Substitutions in a nanobody against a bacterial cellobiose-specific IIA component

The starting design was a 124-residue nanobody modelled against helices of the cellobiose-specific IIA component of a bacterial phosphotransferase system. All structures and outcomes here were computed, with binding predicted from modelled interfaces and never measured.

Target sequence: MEEENYTVAFQLITSAGTARSSALMAIEAAREFDFVGAENNMKEASEAICEAHRIQTEMLQQEAAGKPIVLNIILVHAQDHLTMAIETTKNAEEFIHIYKMLKKVTDKLGIENIVED

Starting nanobody: QVKLEESGGGSVQTGGSLRLTCAASGRSVSYRPRGWFRQAPGKEREFVSGISPFGRITGYADSVKGRFTISRDNAKNTVDLQMNSLKPEDTAIYYCAASDSFTEIRDPSEVDYWGQGTQVTVSS

Numbering runs sequentially along each chain, without an antibody scheme, and residues are the nanobody's unless marked as the target's. In CDR1, Arg27 and Tyr31 hydrogen-bonded to target His97 and Glu39 respectively, and Arg32 formed a salt bridge with target Glu93. CDR2 gathered around target Glu47, bonding to it through Ser52 and through backbone contacts at positions 54 to 56. In CDR3, Phe102 lay against target Ser46, Ile49, Ile86, Thr89 and Lys90.

Step 1. With p.Ser30Gln/p.Arg34Met/p.Ser52Ala, predicted binding was weaker than for the starting design. Ala52 gave up serine's hydrogen bond to target Glu47 and only grazed target Cys50. Gln30 brushed target Glu39, and position 34 stayed out of contact. The nanobody shifted, gaining a salt bridge from Arg27 to target Glu94 but losing Phe54's packing on target Glu47, which may have been a poor exchange.

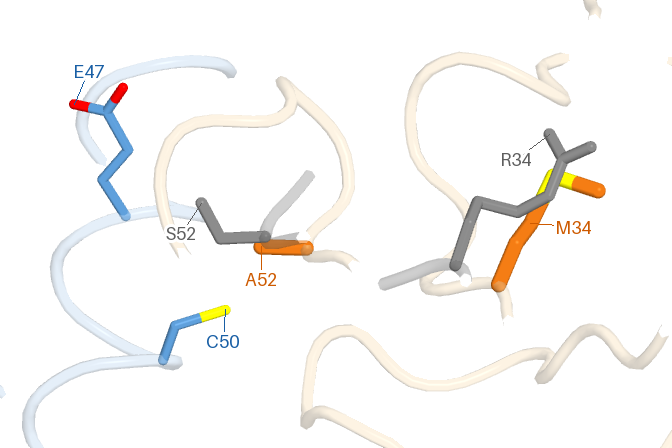
The p.Ser52Ala and p.Arg34Met substitutions are shown with target Glu47 and Cys50, with old side chains gray, new ones orange and target residues blue. The close-ups each come from a single predicted structure, whose polar contacts are dashed; a bond that most other predictions lack is treated as absent in the text.

Step 2. The p.Pro53Leu/p.Arg56Met/p.Thr103Ile variant was far less likely to bind, by the model, and could not be placed reliably. Pro53 had rested on target Ser46 and Cys50, Arg56 had held target Glu47, and Thr103 had skimmed target His53. Losing a rigid proline or a positive charge beside a glutamate could each have contributed.

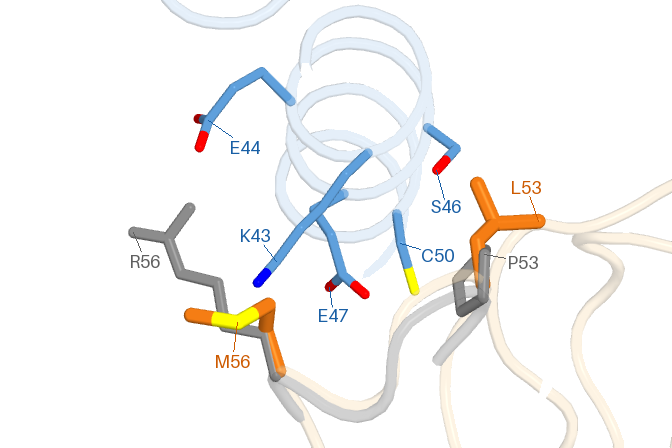
Overlaid on the earlier pose, p.Arg56Met and p.Pro53Leu appear with target Lys43, Glu44, Ser46, Glu47 and Cys50.

Step 3. On its own, p.Ser52Trp was expected to hurt. Tryptophan packed against target Cys50, but the hydrogen bond to target Glu47 disappeared and the pose moved. The large ring probably did not fit where CDR2 approached the helix.

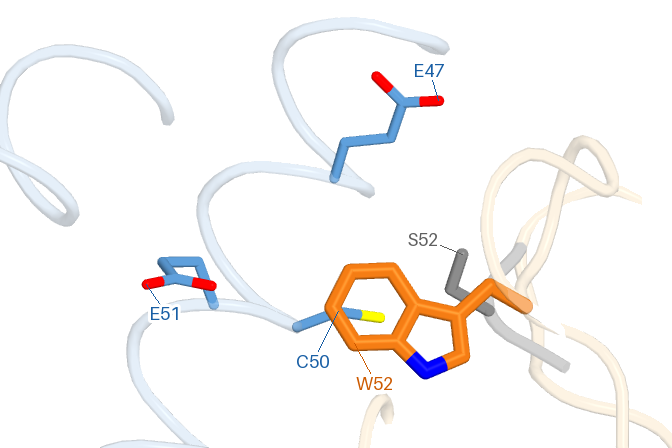
The p.Ser52Trp substitution is shown beside target Glu47, Cys50 and Glu51.

Step 4. The modelled interaction got stronger with p.Ser30Gln/p.Arg34Met/p.Phe54Leu, which became the current lead. Leu54 kept the backbone bond to target Glu47 and packed on target Lys43, Glu44 and Glu47, leaving phenylalanine's contacts with target Glu39 and Met42 behind. Gln30, longer than the uninvolved serine, bonded to target Glu39 and lay against target Lys43, while Met34 made no steady contact. In the shifted pose, Pro33 and Ile57 reached target Cys50 and Tyr31 gained a backbone bond to target Ser46. The smaller leucine may have let the loops settle differently.

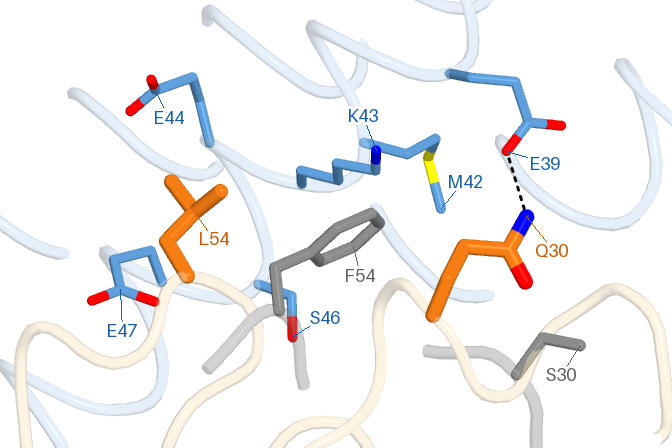
The p.Phe54Leu and p.Ser30Gln substitutions are drawn with target Glu39, Met42, Lys43, Glu44, Ser46 and Glu47.

Step 5. After p.Ile57Leu/p.Thr103Met/p.Glu104Val, predicted binding was much weaker, with no dependable pose. Ile57 had packed on target Cys50 and Glu51, Thr103 on target His53 and Ile86, and Glu104 on target His53. All three contacts changed shape at once, so no single cause could be identified.

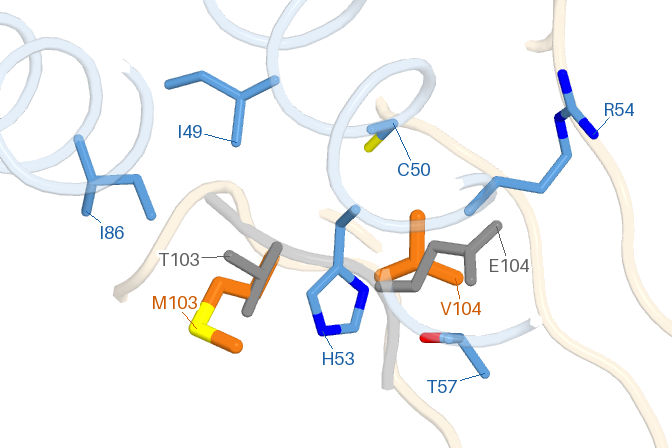
Placed on the earlier pose, p.Thr103Met and p.Glu104Val appear with target Ile49, Cys50, His53, Arg54, Thr57 and Ile86.

Step 6. The single substitution p.Ser52Ala strengthened predicted binding and was carried forward. Alanine lost the hydrogen bond to target Glu47 but packed on that residue and target Cys50. Pro53 now met target Lys43, and Ile57 added packing and a backbone bond to target Glu47, suggesting that a small methyl group let the loop sit closer. This design differed from the step 1 variant only by Leu54, so leucine was favored over phenylalanine in this setting.

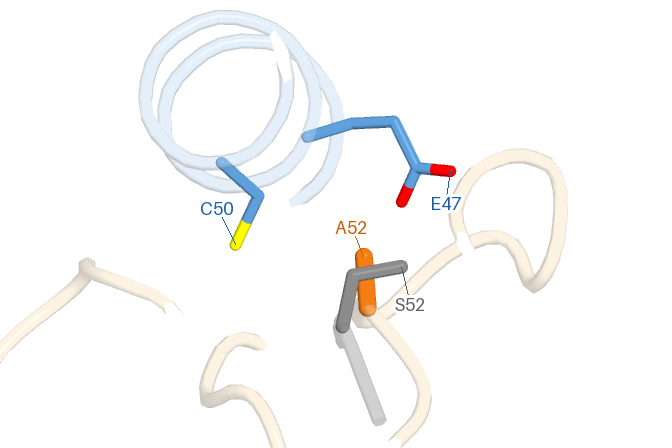
The p.Ser52Ala substitution is shown against target Glu47 and Cys50.

Step 7. The combination p.Ile57Val/p.Asp100Glu/p.Thr103Gly was expected to help and became the current lead. Val57 retained isoleucine's contacts with target Glu47, Cys50 and Glu51, and position 100 remained uninvolved. Gly103 only grazed the surface where threonine had packed on target Ile49, His53 and Ile86. Glu104 gained a backbone bond to target His53 but left target Cys50, while Tyr31 lost its bond to target Ser46 and Phe102 left target Ile49. Glycine may have freed the CDR3 backbone, though the contacts did not clearly explain the gain.

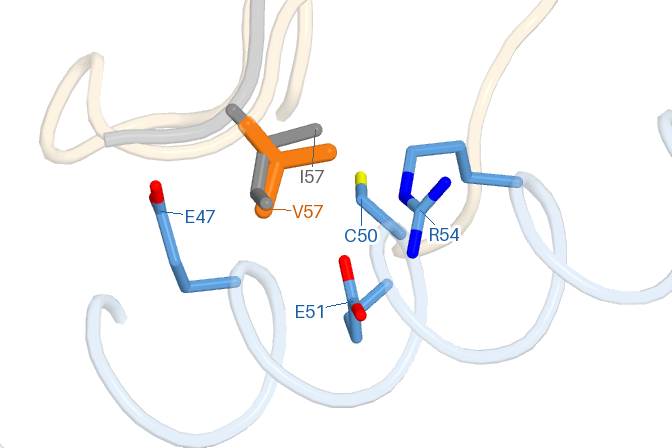
The p.Ile57Val substitution is drawn with target Glu47, Cys50, Glu51 and Arg54.

Step 8. Introducing p.Arg32Gln/p.Val57Ile/p.Gly103Thr made the modelled interaction much weaker. Neutral Gln32 lost the salt bridge to target Glu93, and Tyr31 lost its hydrogen bond there, although Ser28 gained one. Ile57 matched valine's contacts, and Thr103 packed on target His53. Both had been present in earlier leads, making the missing arginine the likeliest cause, though it was not tested alone.

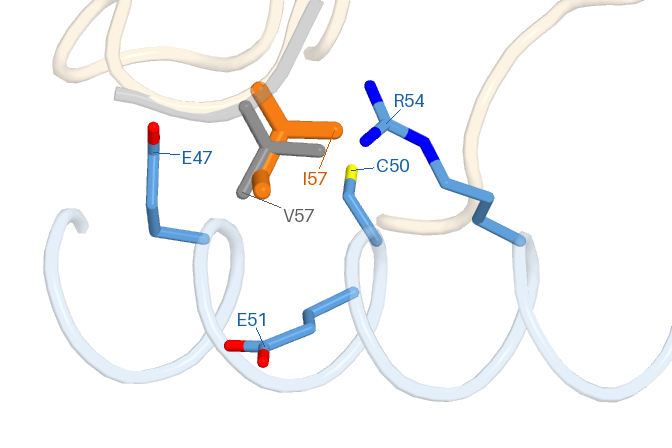
The p.Val57Ile substitution appears alongside target Glu47, Cys50, Glu51 and Arg54.

Step 9. By the model, p.Gly55Lys/p.Arg56Lys/p.Thr58Trp made binding far less likely, and the placement became uncertain. In the current lead, Arg56 formed a salt bridge with target Glu44 as well as holding target Glu47, while Gly55 and Thr58 lightly touched target Glu47 and Arg54 respectively. Lysine preserved the charge at 56, but arginine's broad bonding group was gone, and the added bulk nearby may have crowded the loop.

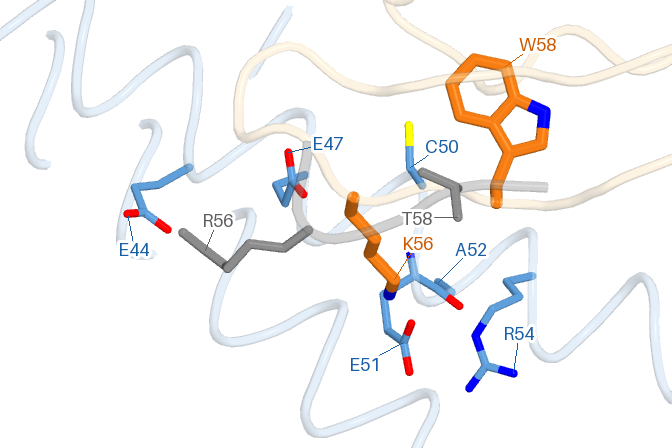
Superimposed on the earlier pose, p.Arg56Lys and p.Thr58Trp are shown with target Glu44, Glu47, Cys50, Glu51 and Arg54.

Step 10. Predicted binding was much weaker with p.Arg56Leu alone, and no convincing complex emerged. Leucine could not replace the salt bridge to target Glu44 and offered a hydrocarbon to two acidic residues. This isolated Arg56 as important, probably for both its charge and its reach.

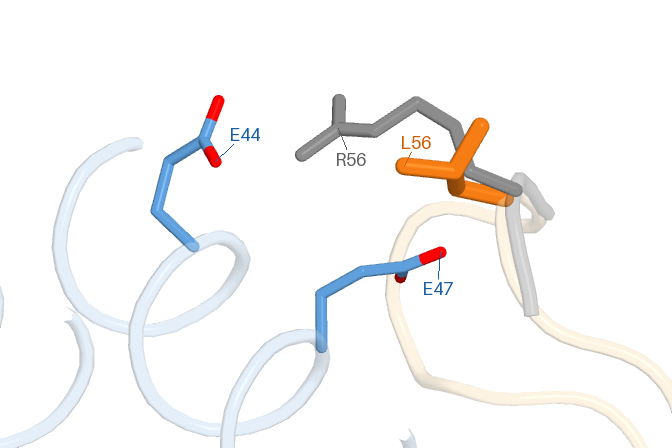
The p.Arg56Leu substitution is laid onto the earlier pose beside target Glu44 and Glu47.

Step 11. The set p.Arg32Glu/p.Pro33Glu/p.Phe102Ile was expected to hurt badly, leaving the pose in doubt. It reversed the charge that had paired with target Glu93 and replaced the proline resting on target Cys50 with another acid. It also removed the ring spanning target Met42, Ser46, Thr89, Lys90 and Glu93. Charge repulsion and lost packing were both plausible causes.

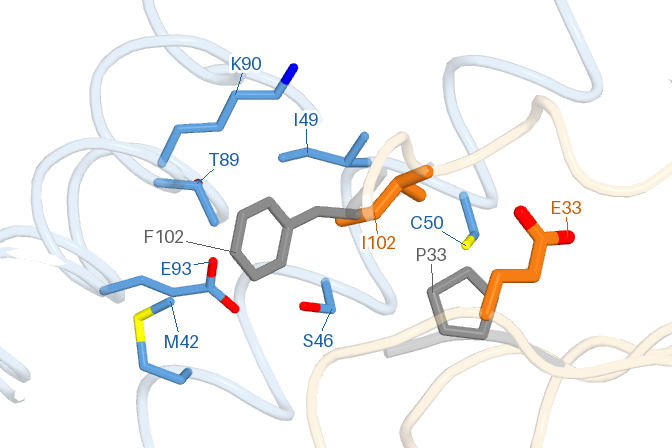
The p.Phe102Ile and p.Pro33Glu substitutions are shown with target Met42, Ser46, Ile49, Cys50, Thr89, Lys90 and Glu93.

Step 12. With p.Leu54Tyr/p.Phe102Leu/p.Glu104Ser, the modelled interaction weakened sharply and lacked a trustworthy pose. Tyrosine put a ring back where leucine had fitted against target Lys43, Glu44 and Glu47, and Leu102 offered less surface than phenylalanine. Glu104 had bonded to target His53 through the backbone, so its side chain's role was unclear.

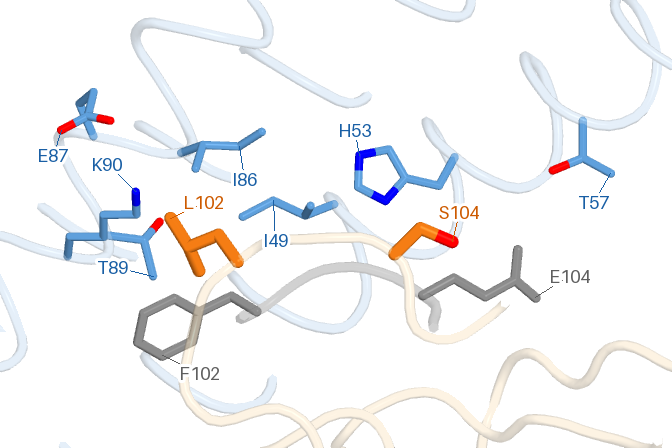
On the earlier pose, p.Phe102Leu and p.Glu104Ser are drawn with target Ile49, His53, Thr57, Ile86, Thr89 and Lys90.

Step 13. By itself, p.Pro53Gln left the nanobody far less likely to bind, by the model, with no settled orientation. Proline had packed on target Lys43 and Ser46. Its compact ring probably both filled that space and constrained the CDR2 turn, which a longer, flexible side chain would do poorly, consistent with the leucine in step 2.

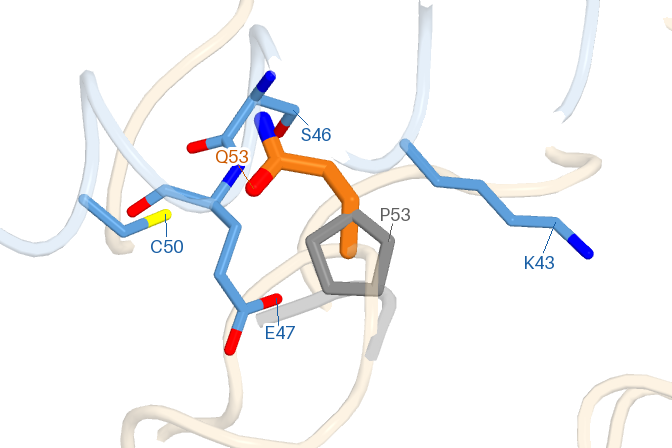
The p.Pro53Gln substitution is overlaid on the earlier pose near target Lys43, Ser46, Glu47 and Cys50.

Step 14. For p.Ser28Phe/p.Leu54Tyr/p.Arg106Ser, predicted binding was again much weaker, and the model could not position the variant with confidence. Ser28 had only brushed target Glu93, whereas Arg106 had packed on target Thr57. Tyr54 was shared with step 12, which cast suspicion on a bulky ring there without isolating it.

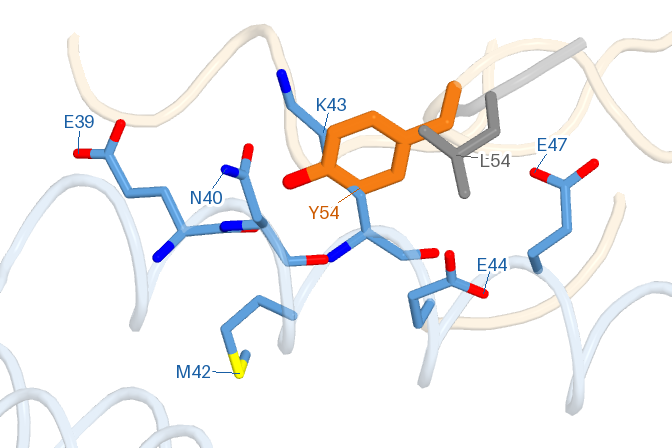
Set on the earlier pose, p.Leu54Tyr appears with target Glu39, Lys43, Glu44 and Glu47.

Step 15. The p.Arg27Pro substitution left predicted binding essentially unchanged and was not kept. Arg27 had sat near the like charge of target Lys100, while proline made no steady contact. Gln30 regained its contacts with target Glu39 and Lys43. Neither change gave a net benefit, suggesting that position 27 contributed little in this pose.

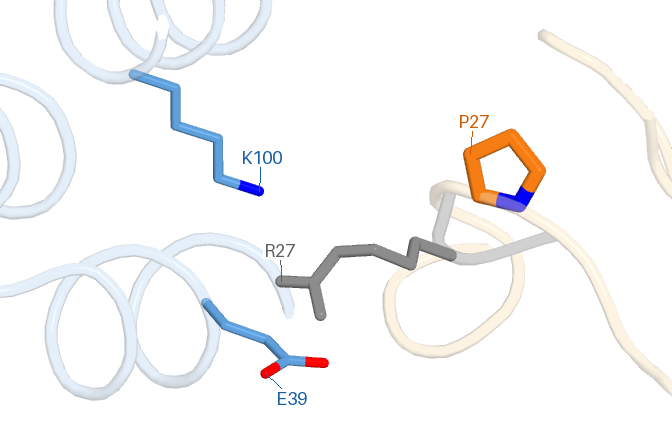
The p.Arg27Pro substitution is shown with target Glu39 and Lys100.

Step 16. Together, p.Leu54Ala/p.Thr58Asn/p.Glu104Tyr were expected to hurt severely, and no reliable arrangement was found. Alanine was probably too short to reproduce leucine's packing on target Lys43, Glu44 and Glu47. Thr58 had made only light contact with target Arg54, and tyrosine added bulk where Glu104 had bonded to target His53.

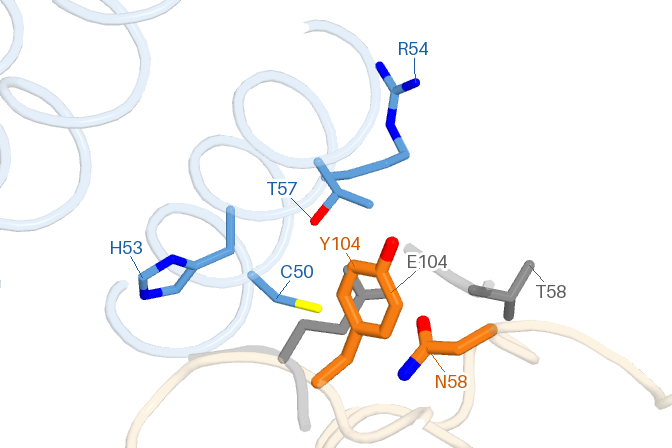
The p.Glu104Tyr and p.Thr58Asn substitutions are drawn with target Cys50, His53, Arg54 and Thr57.

Step 17. Tested alone, p.Glu104Tyr also made the modelled interaction far weaker, without a credible pose. It could therefore have accounted for step 16 by itself. A lost backbone bond to target His53 would not follow directly from changing the side chain, so loop distortion or loss of the negative charge remained possible explanations.

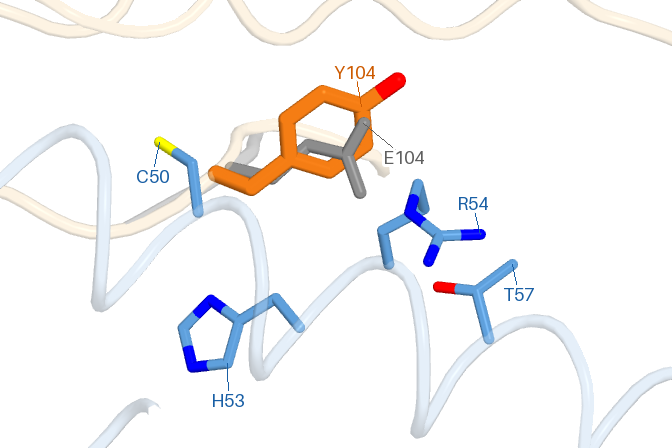
Mapped onto the earlier pose, p.Glu104Tyr is shown near target Cys50, His53, Arg54 and Thr57.

Step 18. The p.Arg27Gly/p.Arg32Leu/p.Pro33Asp variant had much weaker predicted binding and an unresolved placement. It removed the like-charge pairing with target Lys100, but also the salt bridge to target Glu93 and proline's packing on target Cys50. Since Arg27 had been dispensable in step 15, positions 32 and 33 were the likelier causes.

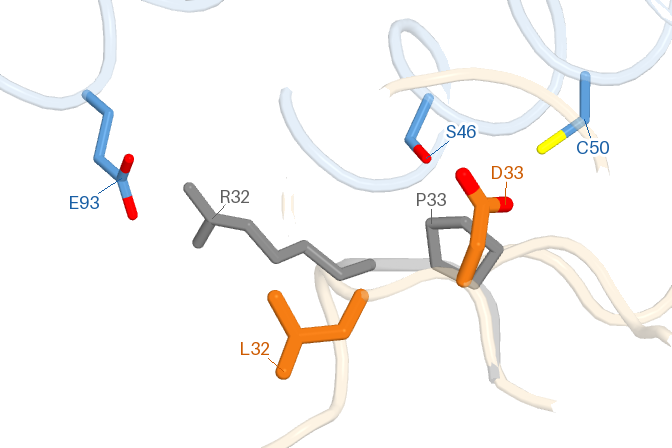
Laid over the earlier pose, p.Pro33Asp and p.Arg32Leu appear with target Ser46, Cys50 and Glu93.

The best design overall came from step 7 and carried p.Ser30Gln/p.Arg34Met/p.Ser52Ala/p.Phe54Leu/p.Ile57Val/p.Asp100Glu/p.Thr103Gly. Its predicted binding was much stronger than that of the starting design, and its interface was modelled with confidence.

Final nanobody: QVKLEESGGGSVQTGGSLRLTCAASGRSVQYRPMGWFRQAPGKEREFVSGIAPLGRVTGYADSVKGRFTISRDNAKNTVDLQMNSLKPEDTAIYYCAASESFGEIRDPSEVDYWGQGTQVTVSS

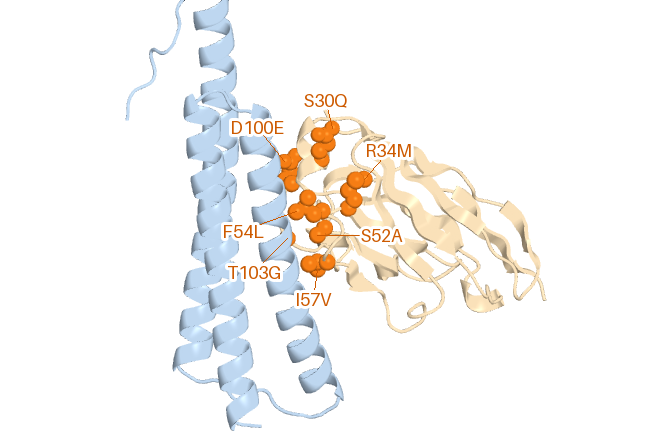
The final complex is shown with the target pale blue, the nanobody pale orange and side chains that differ from the start as orange spheres.

Against this target, the predictions favored a compact CDR2 fitted around target Glu47 and Cys50, with small Ala52, rigid Pro53, medium aliphatic Leu54 and branched Val57, and backbone bonds from positions 54, 56 and 57 to target Glu47. They favored arginine at 56 for target Glu44 and, on less direct evidence, at 32 for target Glu93. Tyr31 and Phe102 supplied broad aromatic packing and Pro33 covered target Cys50, though none was tested alone. In CDR3, the preferred design had glycine at 103 and glutamate at 104, beside target His53, while position 27 tolerated proline. The predictions argued against tryptophan at 52, longer side chains at 53, tyrosine at 104 and probably at 54, and removing either salt-bridging arginine.